A phenylalanine in a surface loop sits in the middle of this site, with two tryptophans and a tyrosine nearby. The target is a CarD-like/TRCF RNAP-interacting domain-containing protein from Bacteroidota, and the binder is a 92-residue minibinder.

Target sequence: MKIQTGDIFSIKTNKGYGFIQYVENIEVFGEYVRILAPIKAEKNITQSEIDEMERWNIYFPLKIAHRRKIVDFIGKYELPSNYVAHENVRTEHNIRGEHLGWRIVNRKTLAAEFKKKLDEKDLKLSPHGIFNDTLIIEYLESDWKLENWR

Starting binder: MKLILIFFDKKGNVVFVLKPKLPKEEAERILKKIKSGKYPLIEGVDIPDVDSGSTPSDKDHEEFDEEVVEDTLERFIKEVGGGVAVEPEEDQ

Structure prediction before any mutation:
């Protein structure tokens, strides 16, 4: 299957179906996606629901997940009008399990800045990393929020 | 088996950390490919041991399969052209 920008996939959780939208391929890290807000009993979603703010963005091996039937293709949709994913992402800076602060990373240049504490604007930044399906499911089921990851 | 993969650009900056947890057989195949020179290996790195990988939620490694890890290695080497350091992590 050839995945196109805007394509929607469903992923099953113990609370219902979550939804994932393909944004773009980043050559270094693969498929970049939106994890959408709704969790629904049925595998259907409207463009109006897709246009709402995503929970977060992440790199996710979407083609592999679809081939393995971990996610189901729902249909071809559009990204929200004038959608632009955040240029920056963030990750924890831990050494041997000790949390020392954060790195703010530019997705395109990979330039990083260390911060001991996040600013309020940093709380909106998505993780710098690749999630597998089980972590996406866990975070949907627990209602994990970027603002609580500090 | 837990691995820590540290990805470097051509200037030697750390740009990405992946912490996969794989079945031992899969992890050993990956280690063998790295050691055989399929991927540029960086050894003797004095960069601080950064153990925060792609997951924000805990200290444990994510369960990735061999295909995802190899795809990541291949994409990174192709597009960035730097190197990878690898440390197998025994249960410590």
């Amino acid at each position: 299957m050839k995945i196109q920008t805007g394509d929607i996939f469903s992923i099953k959780t113990n609370k219902g179906y979550g939804f994932i939208q393909y944004v773009e391929n980043i050559e270094v890290f693969g498929e970049y996606v939106r994890i959408l807000a709704p969790i629904k009993a049925e595998k259907n979603i409207t463009q109006s629901e897709i246009d709402e703010m995503e929970r977060w963005n992440i790199y996710f091996p979407l083609k592999i997940a679809h081939r393995r039937k971990i996610v189901d293709f729902i249909g071809k949709y559009e990204l929200p009008s004038n959608y632009v994913a955040h240029e920056n992402v963030r990750t924890e800076h831990n050494i041997r399990g000790e949390h020392l602060g954060w790195r703010i990373v530019n997705r395109k240049t990979l330039a990083a800045e260390f911060k001991k504490k996040l600013d309020e604007k940093d709380l909106k930044l998505s993780p710098h990393g690749i999630f597998n399906d089980t972590l996406i499911i866990e975070y949907l089921e627990s209602d994990w929020k970027l603002e609580n990851w500090r | 088996m837990k691995l820590i993969l540290i990805f470097f650009d051509k200037k030697g900056n750390v740009v990405f950390v992946l912490k996969p947890k794989l079945p031992k057989e899969e992890a050993e195949r990956i280690l063998k490919k790295i050691k055989s020179g399929k991927y540029p290996l960086i050894e003797g790195v004095d960069i601080p041991d950064v153990d925060s990988g792609s997951t924000p939620s805990d200290k444990d490694h994510e369960e990735f399969d061999e295909e995802v890890v190899e795809d990541t290695l291949e994409r990174f080497i192709k597009e960035v052209g730097g190197g990878v350091a690898v440390e197998p992590e025994e249960d410590q």

Every structure and effect described here comes from a computer model of the interface, not from measurement. Replacements are always in the binder, and each trial is compared with the baseline, the best design up to that point.

## Trial 1

Binder loop residue Glu62 rests against target Leu135. What does E62Q do?

Result: Predicted affinity is much higher, and this variant becomes the baseline. Gln62 hydrogen-bonds to the backbone of target Ile130 and Asn132 and packs against Phe131, Asn132 and Leu135. Its amide can donate hydrogen bonds that a carboxylate cannot, which probably explains the gain.

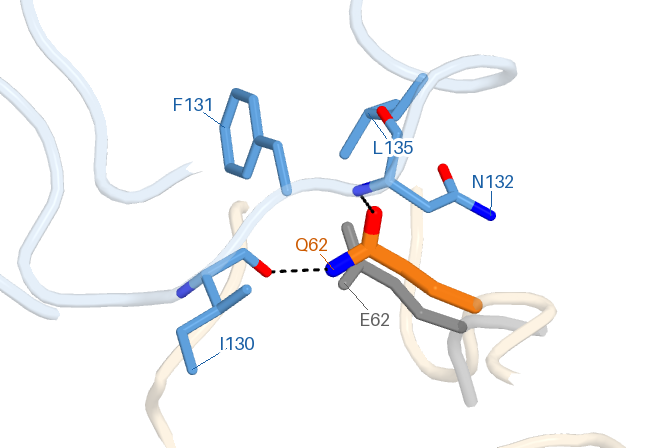
E62Q, with the old side chain gray, the new one orange, and target Ile130, Phe131, Asn132 and Leu135 blue. Dashes in these pictures mark polar contacts in a single prediction; a bond that most other predictions lack is treated as absent in the text.

## Trial 2

Binder Phe16, on strand 2, covers target Phe29 and His128 through Ile130, while loop residues Ser57 and Glu63 hydrogen-bond to target Glu92 and Asn132, respectively. How do F16P, S57R and E63D fare?

Result: The variant comes out far behind in the prediction. Pro16 reaches only target Phe29, Arg57 has no stable partner, and Asp63 keeps its backbone bond. Lost aromatic packing or a disturbed strand may contribute.

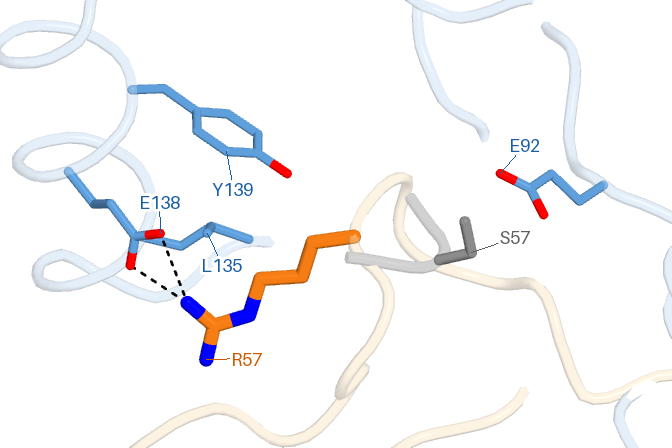
S57R near target Glu92, Leu135, Glu138 and Tyr139.

## Trial 3

Binder loop residue Phe64 lies across target Ile130, Phe131 and Asn132. What follows from F64E?

Result: The replacement is predicted to be strongly deleterious. The binder cannot be placed reliably, so its new contacts are unknown. A charge probably suits this largely nonpolar patch poorly.

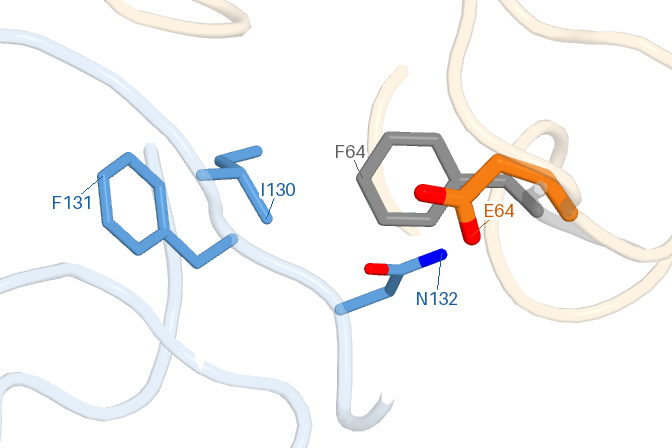
F64E beside target Ile130, Phe131 and Asn132.

## Trial 4

Binder Phe16 covers target Phe29 and His128 through Ile130. In the binder's loop, Ser52 pairs backbones with target Asn94, and Pro56 nestles among target Phe131, Tyr139, Trp144 and Trp149. What do F16S, S52L and P56I do?

Result: Predicted affinity is much lower. Ser16 retains only target Phe29, Leu52 loses the backbone bond, and Ile56 meets only target Phe131 and Leu135. Any of these losses could matter.

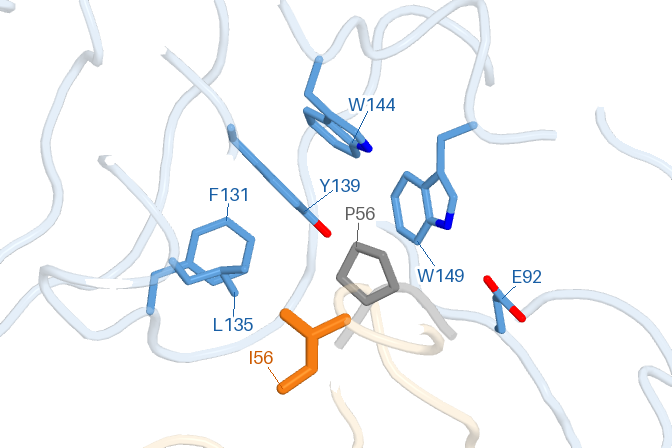
P56I with target Phe131, Leu135, Tyr139, Trp144 and Trp149.

## Trial 5

Binder Asp71, on helix 2, grazes target Ile64. How does D71W compare?

Result: This is a far poorer predicted binder. Trp71 gains packing against target Gly30, Pro61 and Ile64, but binder Asp46, Pro48 and Asp49 lose bonds to target Arg96. The bulky ring may shift the whole binder.

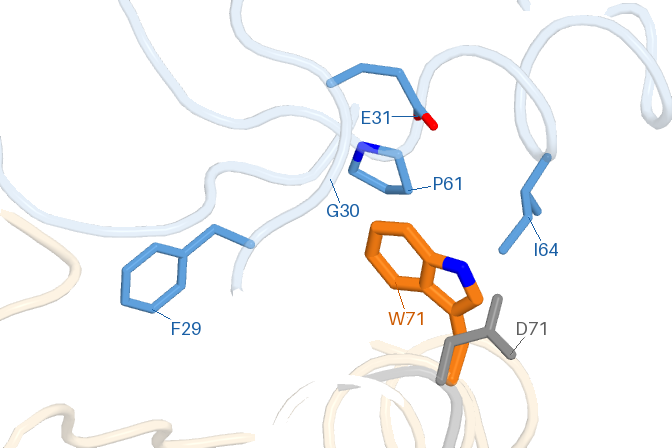
D71W near target Gly30, Pro61 and Ile64.

## Trial 6

Binder loop residue Asp51 bonds to target His93, Asn94 and Arg103. Binder Phe64 covers target Ile130 through Asn132, and helical Val68 touches target Pro61. What happens with D51E, F64W and V68A?

Result: Together they are predicted to be highly deleterious. Glu51 loses the polar bonds. Trp64 and Ala68 keep their partners, but binder Gln62 loses its bond to target Ile130. The longer acid and larger ring may both fit poorly.

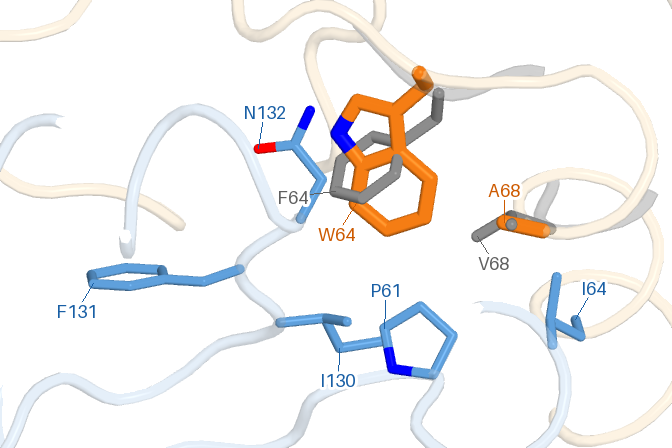
F64W and V68A with target Pro61, Ile64, Ile130 and Phe131.

## Trial 7

Binder Gln62 bonds to the target backbone and contacts target Phe131, Asn132 and Leu135. What is the effect of Q62N?

Result: Predicted affinity is far lower. Asn62 keeps both hydrogen bonds but packs only against target Leu135, and binder Lys59 loses a salt bridge to target Glu138. Glutamine's length seems to matter as well as its amide.

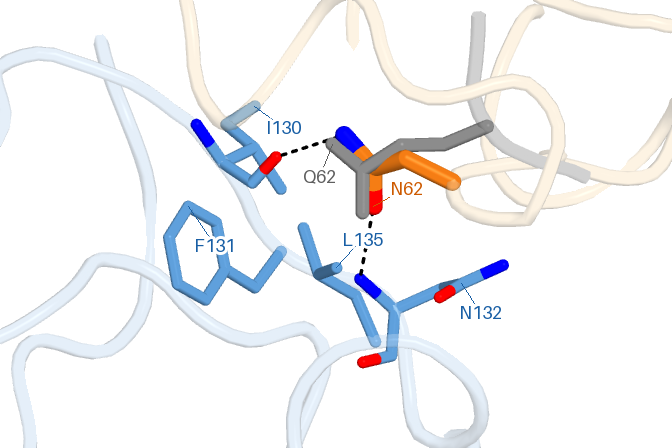
Q62N beside target Ile130, Phe131, Asn132 and Leu135.

## Trial 8

Binder loop residue Ser54 brushes target Thr91 and His128, and binder Asp58 skims target Tyr139. On binder helix 2, Arg75 lies along target Val28 through Gly30. How do S54N, D58I and R75A fare?

Result: They come out behind in the prediction. Asn54 stays peripheral, Ile58 makes no lasting contact, and Ala75 reaches only target Val28. Losing arginine's long packing surface is a plausible cause.

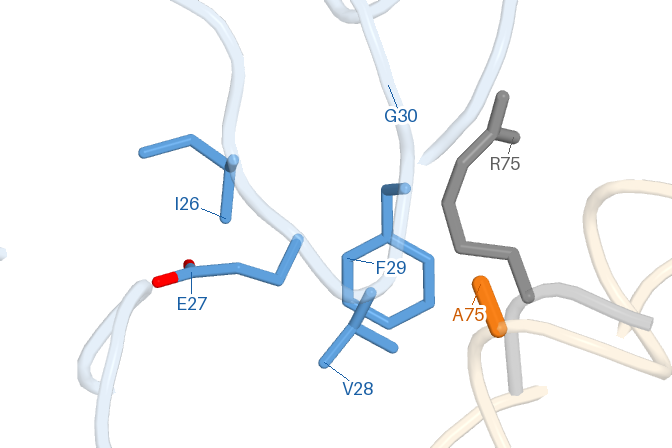
R75A with target Val28, Phe29 and Gly30.

## Trial 9

In the binder's loop, Ser52 pairs backbones with target Asn94, and Asp65 forms a salt bridge with target Arg68. Binder Glu79, on helix 2, touches target Glu27 and Val28. What do S52T, D65P and E79V do?

Result: The set is predicted to be beneficial and joins the baseline. Thr52 loses the backbone bond, Pro65 leans on target Arg68, and Val79 keeps both neighbors. Relieving repulsion from target Glu27 may outweigh the lost polar contacts.

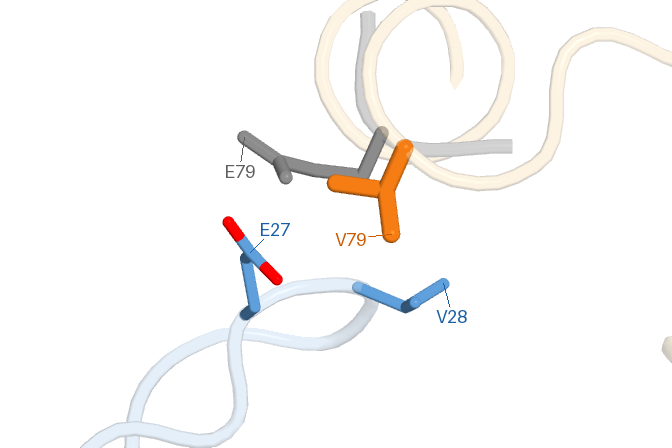
E79V beside target Glu27 and Val28.

## Trial 10

In the binder's loop, Pro48 pairs backbones with target Arg96, Val50 skims target Asn94 and Ile95, and Gly53 hydrogen-bonds to target Thr91 and Glu92. What follows from P48E, V50L and G53S?

Result: This is a better predicted binder, and all three replacements carry forward. Glu48 forms a salt bridge with target Arg96, Ser53 hydrogen-bonds to target Glu92 and Asn94, and Leu50 remains marginal. The new polar contacts probably help.

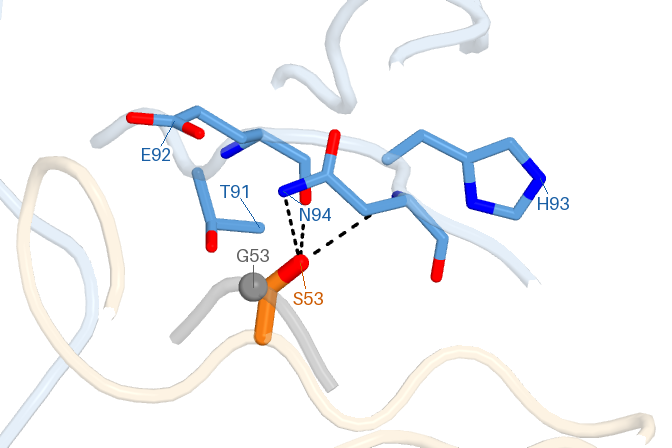
G53S with target Thr91, Glu92, His93 and Asn94.

## Trial 11

Binder Phe64 still covers target Ile130, Phe131 and Asn132. How does F64Y compare?

Result: Predicted affinity is lower. Tyr64 bonds to the backbone of target Ile130 but leaves Phe131, while binder Gln62 loses its own bond to Ile130. The hydroxyl may compete with the glutamine.

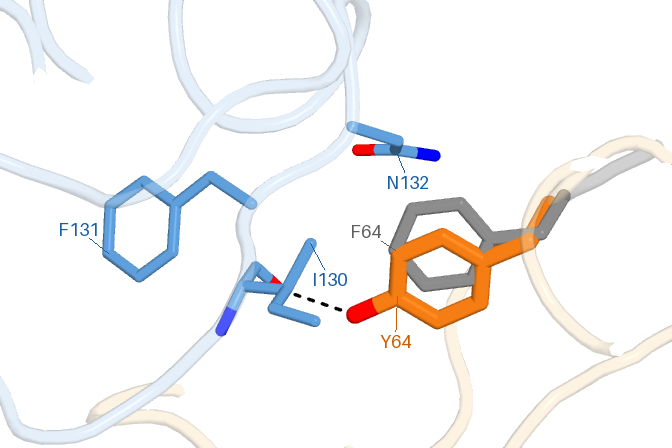
F64Y against target Ile130, Phe131 and Asn132.

## Trial 12

Binder Phe16 spans target Phe29 and His128 through Ile130. Binder Glu63 bonds through its backbone to target Asn132, and Pro65 touches target Arg68. What happens with F16L, E63S and P65D?

Result: The combination is predicted to be deleterious. Ser63 keeps the bond and Asp65 regains its salt bridge, but Leu16 contacts only target Phe29. The missing ring is the likeliest cause, though it is not tested alone.

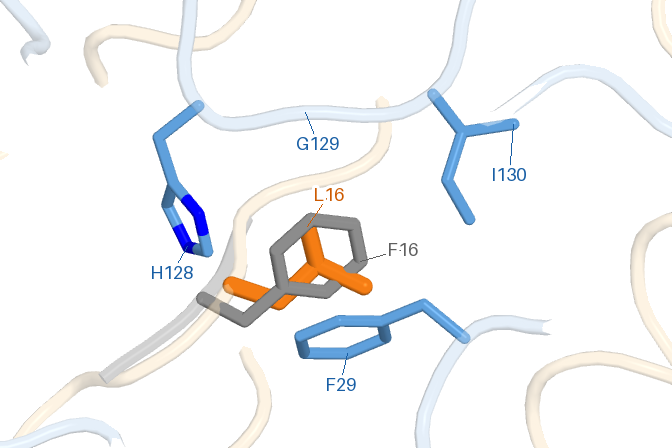
F16L with target Phe29, His128, Gly129 and Ile130.

## Trial 13

Binder Ser53 bonds to target Glu92 and Asn94, Pro56 occupies the target's aromatic pocket, and Val79 touches target Glu27 and Val28. How do S53Y, P56W and V79K fare?

Result: They make a poorer predicted binder. Tyr53 turns to target Arg103, Trp56 meets only target Tyr139 and Trp144, and Lys79 leaves target Val28. Binder Asp51 also loses hydrogen bonds, suggesting that the large rings displace the loop.

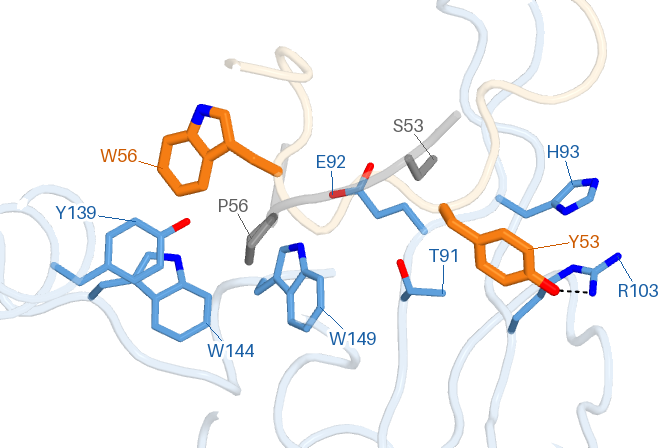
P56W and S53Y near target Glu92, Arg103, Tyr139 and Trp144.

## Trial 14

Binder Leu50 brushes target Asn94 and Ile95, while binder Ser57 and Glu63 bond through their backbones to target Glu92 and Asn132. What do L50V, S57R and E63D do?

Result: They are predicted to be neutral, and the baseline stays. Val50 remains marginal, both backbone bonds persist, and Arg57 adds a hydrogen bond to target Asn148. These side chains seem tolerant, which points to F16P in trial 2, although that baseline differs.

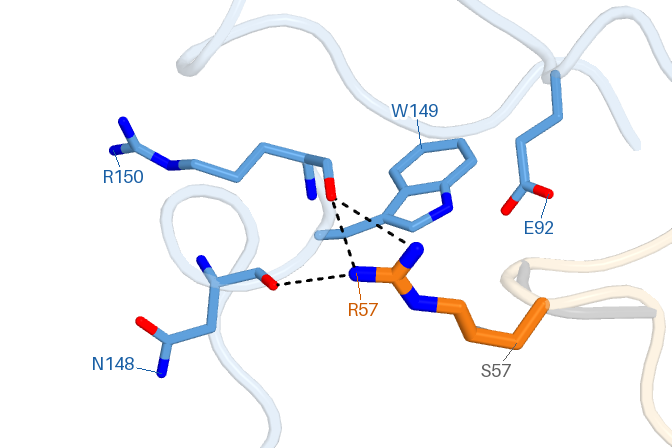
S57R near target Glu92, Asn148 and Trp149.

## Trial 15

Binder Glu48 pairs with target Arg96, Val68 contacts target Pro61 and Ile64, and Val79 meets target Glu27 and Val28. What is the effect of E48D, V68Y and V79K?

Result: The variant comes out behind in the prediction. Asp48 trades its salt bridge for a backbone bond, Tyr68 adds contact with target Ile130, and Lys79 forms a salt bridge with target Glu27. The contacts give no clear explanation, though the shorter acid may contribute.

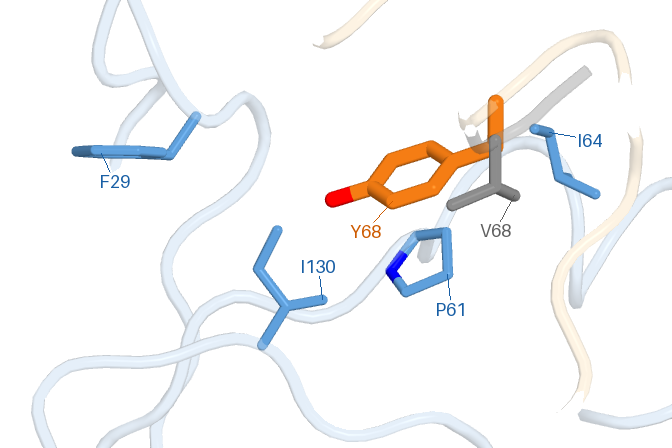
V68Y with target Phe29, Pro61, Ile64 and Ile130.

## Trial 16

Binder Pro56 fills the aromatic pocket, Ser57 bonds to target Glu92, and Asp71 grazes target Ile64. How do P56S, S57V and D71Q compare?

Result: Predicted affinity is lower. Ser56 only skims target Tyr139, Val57 loses the backbone bond, and Gln71 stays peripheral. Emptying the pocket probably costs the most.

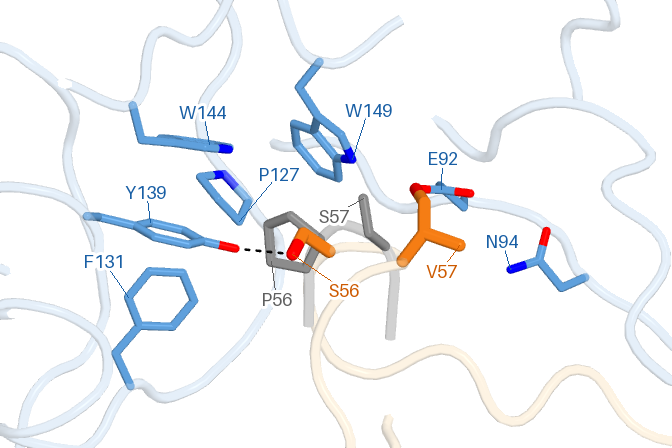
P56S and S57V among target Glu92, Phe131, Tyr139, Trp144 and Trp149.

## The best design and its interface

The trial 10 variant ranks highest and is a far better predicted binder than the start. It carries P48E, V50L, S52T, G53S, E62Q, D65P and E79V.

Final binder: MKLILIFFDKKGNVVFVLKPKLPKEEAERILKKIKSGKYPLIEGVDIEDLDTSSTPSDKDHQEFPEEVVEDTLERFIKVVGGGVAVEPEEDQ

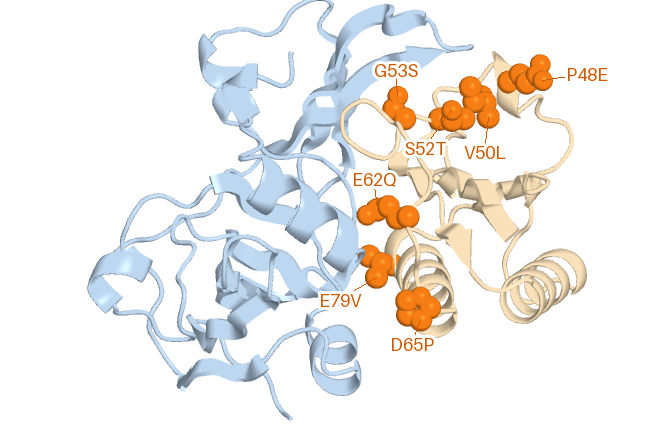
The final complex, with the target pale blue, the binder pale orange, and side chains that differ from the start as orange spheres.

The predictions most clearly favor glutamine at binder position 62 and phenylalanine at 64, both facing target Ile130 through Asn132. Single replacements support both: glutamate and asparagine fall short at 62, as do glutamate and tyrosine at 64.

Evidence from combined replacements is less direct. It favors phenylalanine at binder position 16, a compact proline at 56 for the aromatic pocket, and a long arginine at 75. Along the target's polar stretch from Glu92 to Arg96, it favors binder Glu48, Asp51 and a small hydrogen-bonding serine at 53. Beside target Glu27 and Val28, an uncharged valine appears to suit position 79.

The predictions argue against shrinking binder residues 16 or 75, moving away from proline at 56, or placing bulky rings at 53, 68 or 71, where a local gain in contact can come with lost bonds elsewhere.